# Reading an Interface: A Three-Helix Minibinder on a Replication Protein

The target is a replication protein from Aeromonas, and the sequence shown may be one domain of it. Proteins of this kind typically help start the copying of DNA.

Target sequence: MTRFCEDYTEWKAATFIYYDEMARELKRQDIVRLKDRLRKQLDRAGVKDIVIGFFEVDYQSEYQRWMPHFHLLVRCKDSHSPQWERLRKVFANQSPPINVNVRKRRPVLFQKFKDPLQQIAYICKFMWQRVEARYNEEGNRLTKKYRLSNGKFVDSLLMLDSLKLADLEFMYEVRQYGATLQESVRGKR

The site is mostly helical. F153, V154, S156, L157, L158, L160, D161, L165 and L168 lie in helices, while K125, F126, M127, W128, R147, L148, L163 and K164 lie in loops. It is largely greasy, with charge at D161, R147 and the lysines.

The binder is a minibinder of 64 residues.

Starting design: MKKKKIAKLLKFLKKHFGPLTFSQFESSAKYFDNFKDYLKDVFKYMKKKGMSSKIIKEIKKFFL

Predicted complex (target, then binder):
């Protein structure tokens, strides 16, 4: 009944960024493919932790491309386990079509979970935005978020109108039974 | 005052569009310079969705 709540494990917020999947146009089939890509990368890294969350994009004005990423909640004690370090290495070795130092961008980022209910509500709220970058005197990249412009707001609305919530959901090592989540049991690996 | 006009428009959008599209409308509203600019983009979307100019004009009267 309350098995999911009674198994108190430490949850972490995470953002996984696919710099090598930046595209001038966002297509629905890319979302399906990227969800499959993340699942396979987690499987190959040997990650057994529960991962749930949502696909999201922002428009990177510097690159003139949509940048896909996942906002995730991860149930794990150690985000620096060998499995998670293997995943970080895979993401750090991305080869984007534009000269981007992926290793400096930290394409896999974990953060402490402040309030579970507030964090879950936050990741369920969708807001696709434009990201502007500037560089300070030390050469460090700084970003700020703005409204979508130049037809991108309308493009985002047209895309979202074609989608269901399930299309944006990502679930790993968990199954959904109606409105109830259950931990999935995997066979011997 | 501006908040009242936005809330009225969002209530209308919530009734007539899917939840993901509405979330984008709602979350983005505060980042527009003014209500007129926001409404301009909303109508641009409606036009691209195939809504007739006649219907869009009627909606404009209701919210302006």
């Amino acid at each position: 009944m309350t098995r999911f709540c009674e198994d108190y494990t430490e949850w972490k917020a995470a953002t996984f960024i696919y710099y090598d999947e930046m595209a001038r146009e966002l297509k629905r089939q890319d979302i399906v493919r990227l969800k499959d890509r993340l699942r396979k990368q987690l499987d190959r890294a040997g990650v057994k932790d529960i991962v749930i969350g949502f696909f999201e994009v922002d428009y990177q004005s510097e690159y003139q491309r949509w940048m896909p990423h996942f906002h995730l909640l991860v149930r794990c004690k150690d985000s620096h386990s060998p499995q998670w370090e293997r995943l970080r290495k895979v993401f750090a070795n991305q080869s984007p079509p534009i000269n981007v130092n992926v290793r400096k961008r930290r394409p896999v980022l974990f953060q402490k979970f402040k309030d579970p209910l507030q964090q879950i509500a936050y990741i369920c709220k969708f807001m696709w935005q434009r990201v502007e970058a500037r560089y300070n005197e030390e050469g460090n990249r700084l970003t700020k978020k703005y409204r979508l412009s130049n037809g991108k707001f309308v493009d985002s609305l047209l895309m979202l109108d074609s989608l269901k919530l399930a299309d944006l959901e990502f679930m790993y090592e968990v199954r959904q039974y109606g409105a109830t989540l259950q931990e999935s049991v995997r066979g011997k690996r | 005052m501006k908040k009242k006009k936005i809330a009225k428009l969002l209530k209308f959008l919530k009734k007539h569009f899917g939840p993901l599209t509405f979330s984008q409308f709602e979350s983005s509203a505060k980042y527009f310079d003014n209500f007129k600019d926001y409404l301009k983009d909303v109508f641009k979307y409606m036009k691209k969705k195939g809504m007739s100019s006649k219907i869009i004009k009627e909606i404009k009267k209701f919210f302006l």

Its helix 2 supplies L20, T21, S23, Q24, F25, S27, S28 and Y31, and its helix 3 supplies D41, K44, Y45, K48 and K49. F32 sits in the loop between them. Structures and outcomes here are all computed: a model's judgment of the predicted interface, not a laboratory measurement, labels each change. Whether any of these designs really binds is unknown.

## The middle of helix 2 and the face of helix 3

Step 1 is Q24->G, made on the starting design, which is the first current lead. In the binder, Q24 lies against the target's W128, F153, L157 and L160, and its side chain hydrogen-bonds to S156 and to the backbone of W128. The predicted effect is strongly negative, and the lead stays as it was. The model no longer places the binder with confidence, so there are no new contacts to read. Glycine has no side chain to replace either the hydrogen bonds or the contact surface, which probably explains the result.

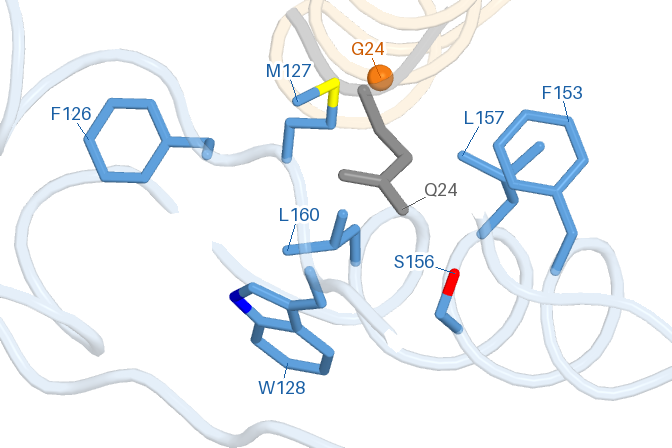
Close-up of Q24->G near F126, M127, W128, F153, S156, L157 and L160 of the target, with the old side chain gray, the new one orange and the target's residues blue. Only one of the repeated predictions is pictured each time, with dashes for its possible hydrogen bonds; the discussion ignores those that don't recur across predictions.

Step 2 moves to helix 3 with Y45->I. The tyrosine rests on V154, L157 and L158 of the target. This change also has a strongly negative predicted effect, and it is not kept. Again the model gives no reliable placement. Isoleucine is greasy but has no aromatic ring, so the ring may be what this spot needs.

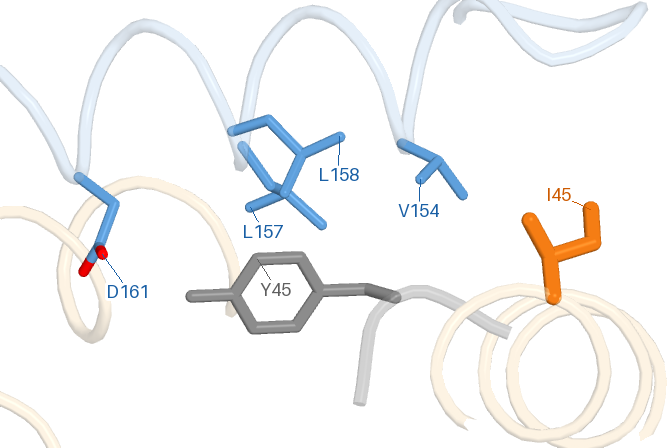
Close-up of Y45->I, laid onto the earlier design's pose, with target residues V154, L157, L158 and D161.

Step 3 is Y31->E, near the end of helix 2, where the tyrosine touches the target's M127 and R147. The predicted effect is neutral, and the current lead is unchanged. E31 makes only slight contact with Q129 and R147, and Q24 no longer reaches F153. Glutamate's negative charge near R147 may offset some of the lost tyrosine contact.

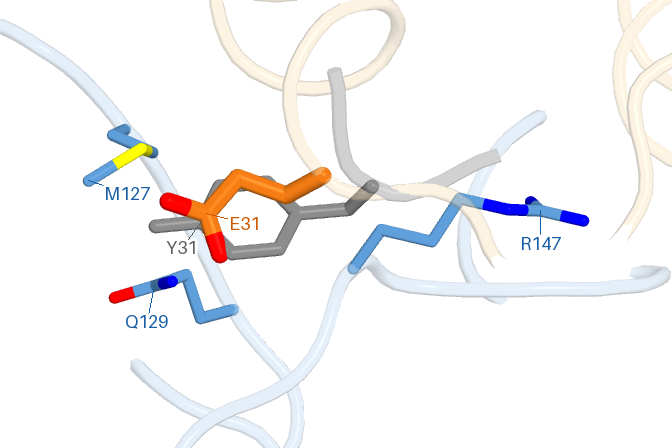
Close-up of Y31->E with target residues M127, Q129 and R147.

Step 4 returns to position 45 with Y45->K, replacing the same tyrosine over V154, L157 and L158. The prediction turns sharply negative, and the lead keeps its tyrosine. No dependable pose comes out of the model. Lysine brings a positive charge and no ring to a greasy patch, a likely mismatch.

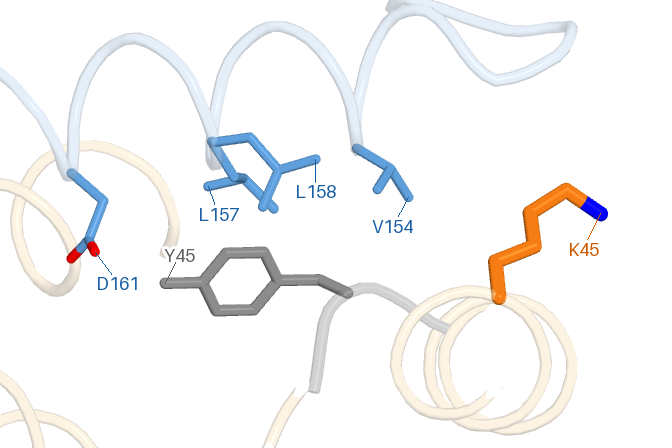
Close-up of Y45->K, laid onto the earlier design's pose, with target residues V154, L157, L158 and D161.

## Along helix 2 and across to K48

Step 5 is F25->L. In the lead, F25 sits against L157 of the target. The predicted effect is positive, and the design with L25 becomes the current lead. L25 now meets F153 as well as L157, although K49 gives up its contact with L158. The smaller leucine side chain may fit better between these two target residues.

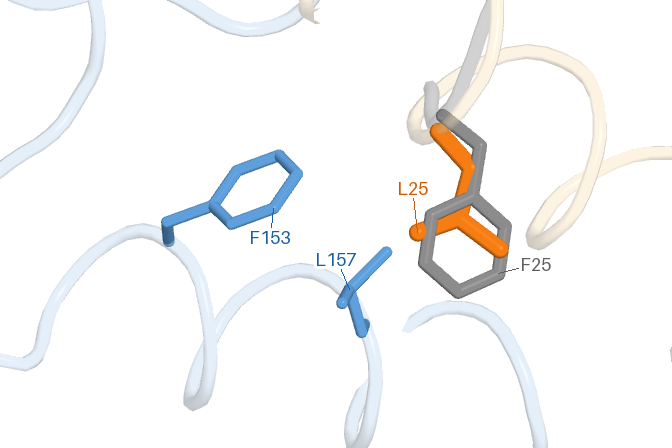
Close-up of F25->L with target residues F153 and L157.

Step 6 is S27->T. The serine touches M127, and its side chain hydrogen-bonds to the backbone of F126. Here the predicted effect is neutral, so S27 stays in the lead. T27 keeps both interactions and adds contact with K125, while T21 elsewhere loses its hydrogen bond to D161. Threonine retains the hydroxyl group, which fits with so little change.

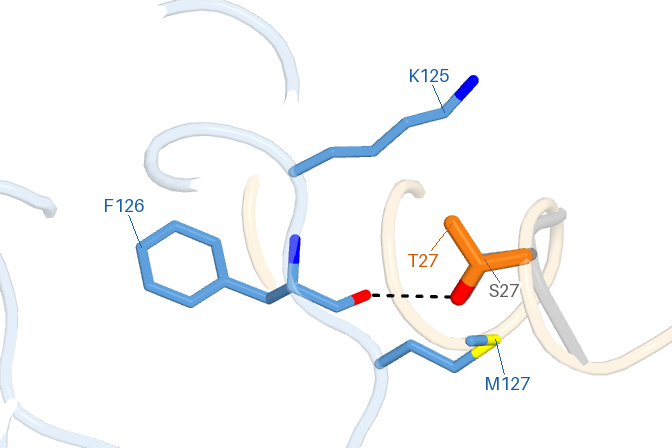
Close-up of S27->T with target residues K125, F126 and M127.

Step 7 is K48->Y, on helix 3, where the lysine lies along L158 of the target. The predicted effect is strongly negative, and K48 is retained. Yet Y48 touches V154 as well as L158, and K49 regains L158; the one listed loss is T21's hydrogen bond to D161. These contacts do not explain so large a drop. The lesson is that a longer contact list is not always a better interface.

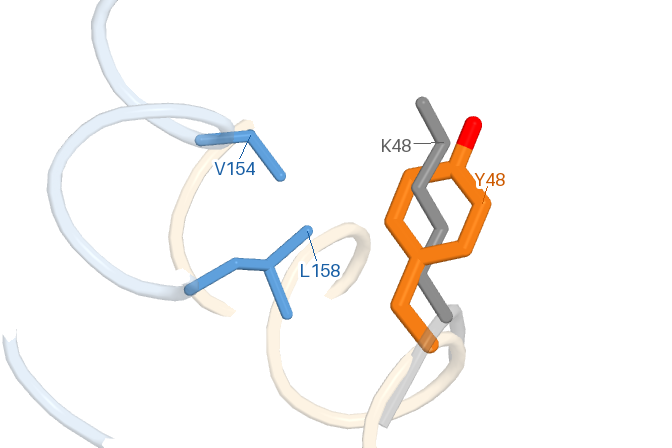
Close-up of K48->Y with target residues V154 and L158.

## Around F126 and the L157 patch

Step 8 is S23->T. In the current lead, S23 rests against F126 of the target. The predicted effect is positive, and T23 joins L25 in a new lead. T23 still meets F126. Around it, T21 trades its hydrogen bond to D161 for one to the backbone of L157, D41 gains V154, and Y45 loses it. The extra methyl group of threonine may add greasy surface near F126.

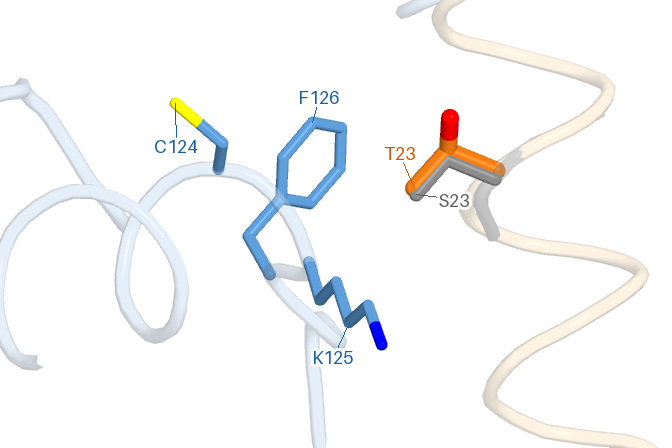
Close-up of S23->T with target residues C124, K125 and F126.

Step 9 tries the same position with T23->V, starting from a threonine that touches F126. The predicted effect is flat, and the lead keeps T23. V23 holds the same contact. Valine swaps the hydroxyl for another methyl, so the hydroxyl is probably not essential here.

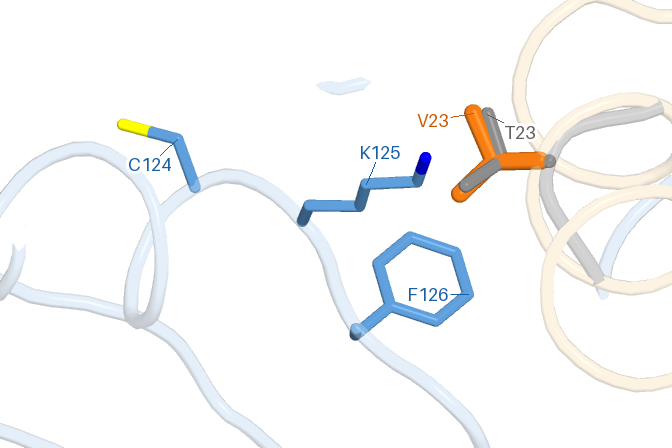
Close-up of T23->V with target residues C124, K125 and F126.

Step 10 is Y45->F. In this lead, the tyrosine sits on L157 and L158 and hydrogen-bonds to D161. The model sees no real difference, and Y45 remains. F45 still covers L157 and L158 and touches D161, though without the hydrogen bond. T21 shifts from L157 to D161, and Y38 gains F153. Phenylalanine keeps the aromatic ring, which may matter more than the hydroxyl.

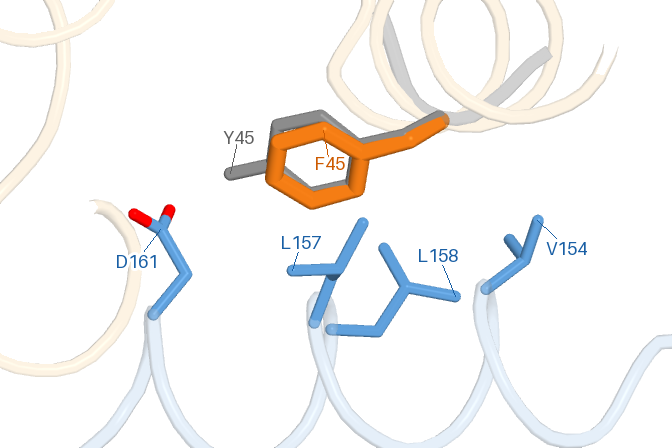
Close-up of Y45->F with target residues V154, L157, L158 and D161.

Step 11 is L25->I, at a leucine that touches F153 and L157. The predicted effect is strongly negative, so L25 stays. I25 keeps L157 but loses F153. Q24 also loses F153, D41 loses V154, and T21 loses its hydrogen bond to the backbone of L157. Leucine and isoleucine are equally greasy and equal in size, so the shape of the side chain is the likely difference.

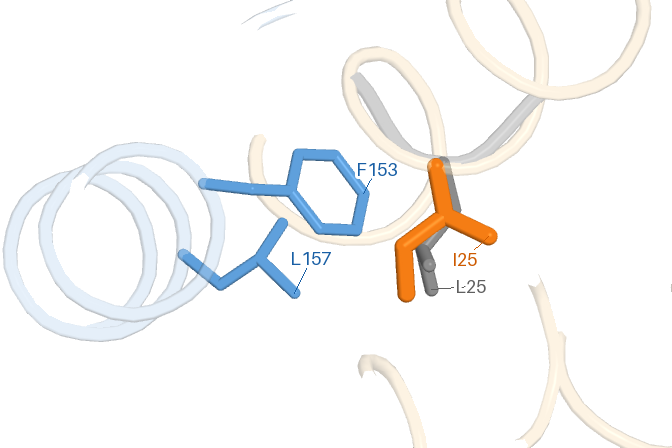
Close-up of L25->I with target residues F153 and L157.

## The D161 edge

Step 12 is T21->V, at the start of helix 2. The threonine touches L157, and its side chain hydrogen-bonds to the backbone of L157 and D161. The predicted effect is positive, and V21 enters the lead alongside T23 and L25. V21 meets L157, L160 and D161; Y45 also gains D161, and K49 gains L158. Greasy contact may repay the lost hydrogen bonds here.

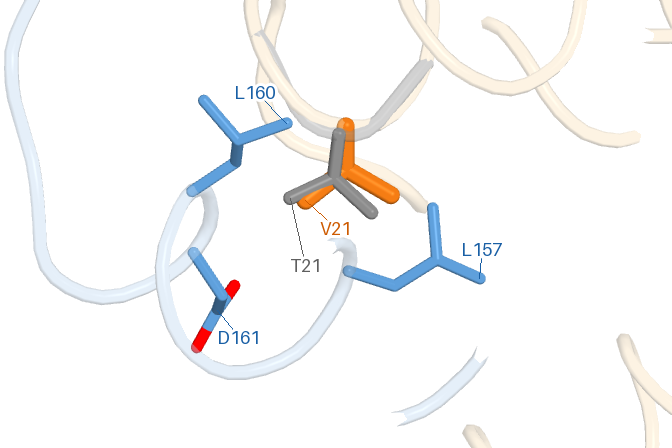
Close-up of T21->V with target residues L157, L160 and D161.

Step 13 is K49->R, on helix 3. The lysine touches L158 and D161 and forms a salt bridge with D161. The predicted effect is neutral, and K49 is kept. R49 preserves the salt bridge but loses L158. Both side chains are positively charged, which suits the acidic D161.

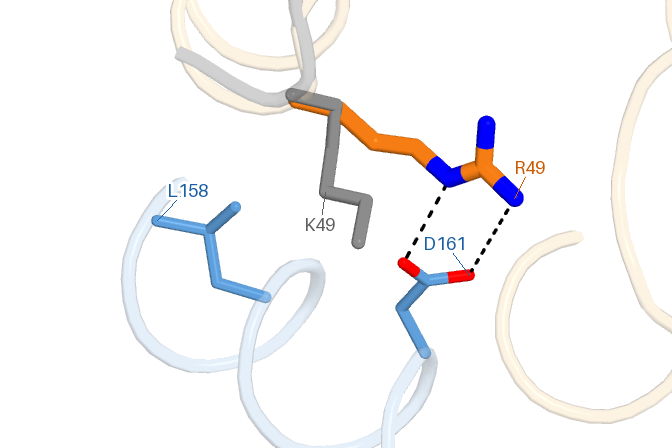
Close-up of K49->R with target residues L158 and D161.

Step 14 is G18->S, in the loop before helix 2, where the glycine has no steady contact with the target. The prediction hardly moves, and G18 stays. S18 only grazes L160 and D161, so the small added side chain probably contributes little.

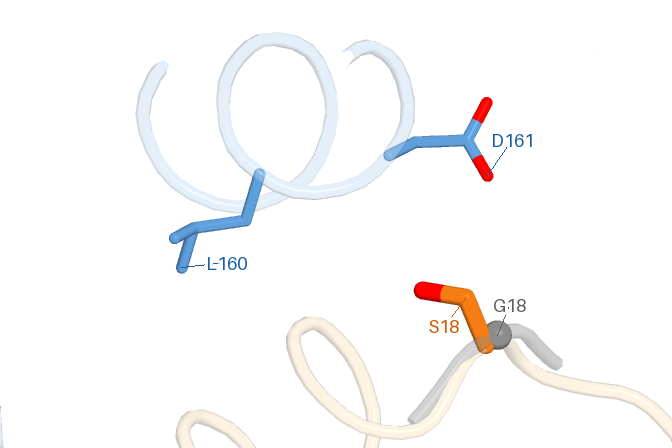
Close-up of G18->S with target residues L160 and D161.

## From L20 to the R147 edge

Step 15 is L20->E. The leucine is surrounded by F126, L160, L163, K164, L165 and L168 of the target. The predicted effect is strongly negative, and L20 is retained. E20 loses F126 and L168, even though its side chain gains a hydrogen bond to the backbone of L165 and T23 gains K125. A negative charge is probably a poor match for such greasy surroundings.

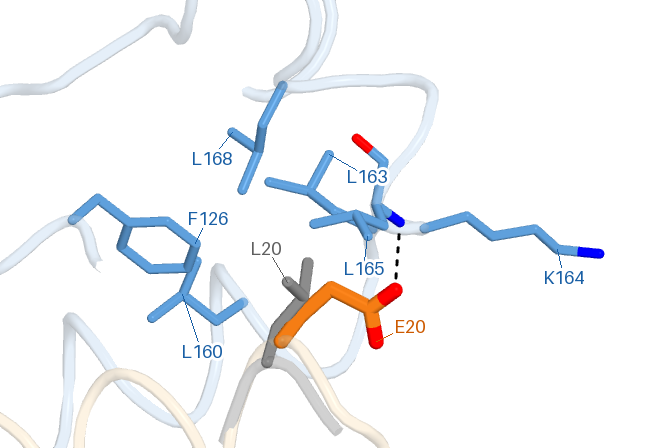
Close-up of L20->E with target residues F126, L160, L163, K164, L165 and L168.

Step 16 repeats Y45->F, now with V21 in the lead. The tyrosine touches L157, L158 and D161 and hydrogen-bonds to D161. Once more the predicted effect is neutral, and Y45 is kept. F45 holds the three contacts without the hydrogen bond, while V21 loses L157. The retained ring again offers a plausible reason.

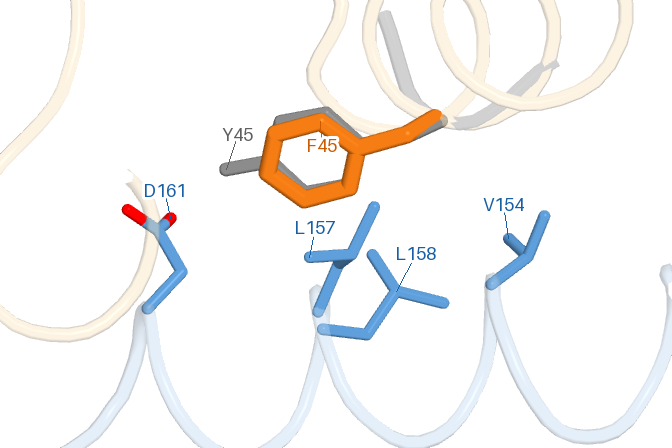
Close-up of Y45->F with target residues V154, L157, L158 and D161.

Step 17 is D37->E, on helix 3, where the aspartate has no steady contact with the target. The predicted effect is neutral, and D37 remains. E37 forms a salt bridge with R147, helped perhaps by its longer side chain, but this new pairing brings no visible gain.

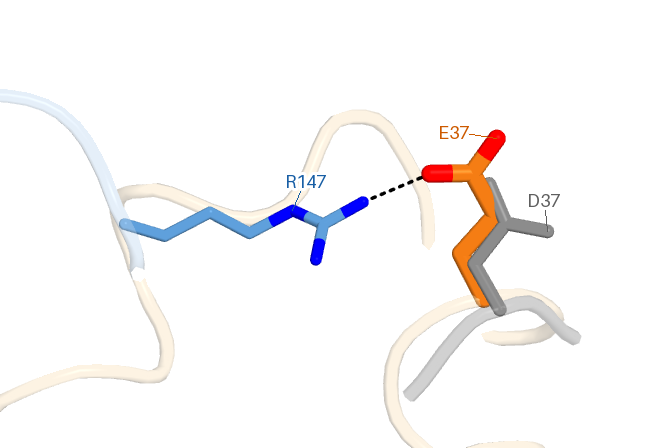
Close-up of D37->E with target residue R147.

The overall best is the lead from step 12, which carries F25->L, S23->T and T21->V. Compared with the starting design, its predicted effect is strongly positive, and the model is confident of its interface.

Final design: MKKKKIAKLLKFLKKHFGPLVFTQLESSAKYFDNFKDYLKDVFKYMKKKGMSSKIIKEIKKFFL

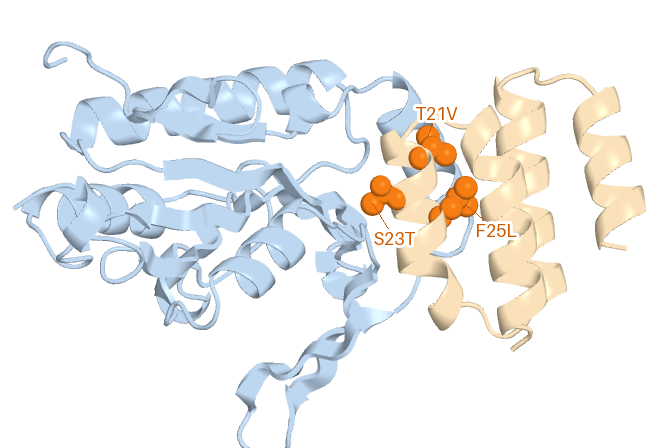
The whole final complex, with the target pale blue, the binder pale orange and the side chains that differ from the start shown as orange spheres.

## What this target wants from a binder

The predictions favor a greasy core from helix 2. Position 20 favors leucine among F126, L160, L163, L165 and L168, and the one charged replacement tried there is strongly disfavored. Position 25 favors leucine over both phenylalanine and isoleucine, so shape seems to count as well as greasiness. Position 21 favors valine over threonine beside L157, L160 and D161. Position 23 favors threonine over serine near F126, with valine about as good.

Q24 is the polar exception: its hydrogen bonds and its contacts disappear together in glycine, so their separate worth is unknown. On helix 3, position 45 favors an aromatic ring over L157 and L158. Tyrosine and phenylalanine score alike, while isoleucine and lysine are strongly disfavored. Position 49 accepts either positive side chain beside D161.

Position 48 favors lysine over tyrosine, for reasons the contacts leave open. Positions 18, 27, 31 and 37 tolerate the single changes tried, including a negative charge near R147 at 31 and 37. Overall, the predictions favor well-shaped greasy side chains at the center and matched charge at the edge, and they warn against judging a change by its number of contacts alone.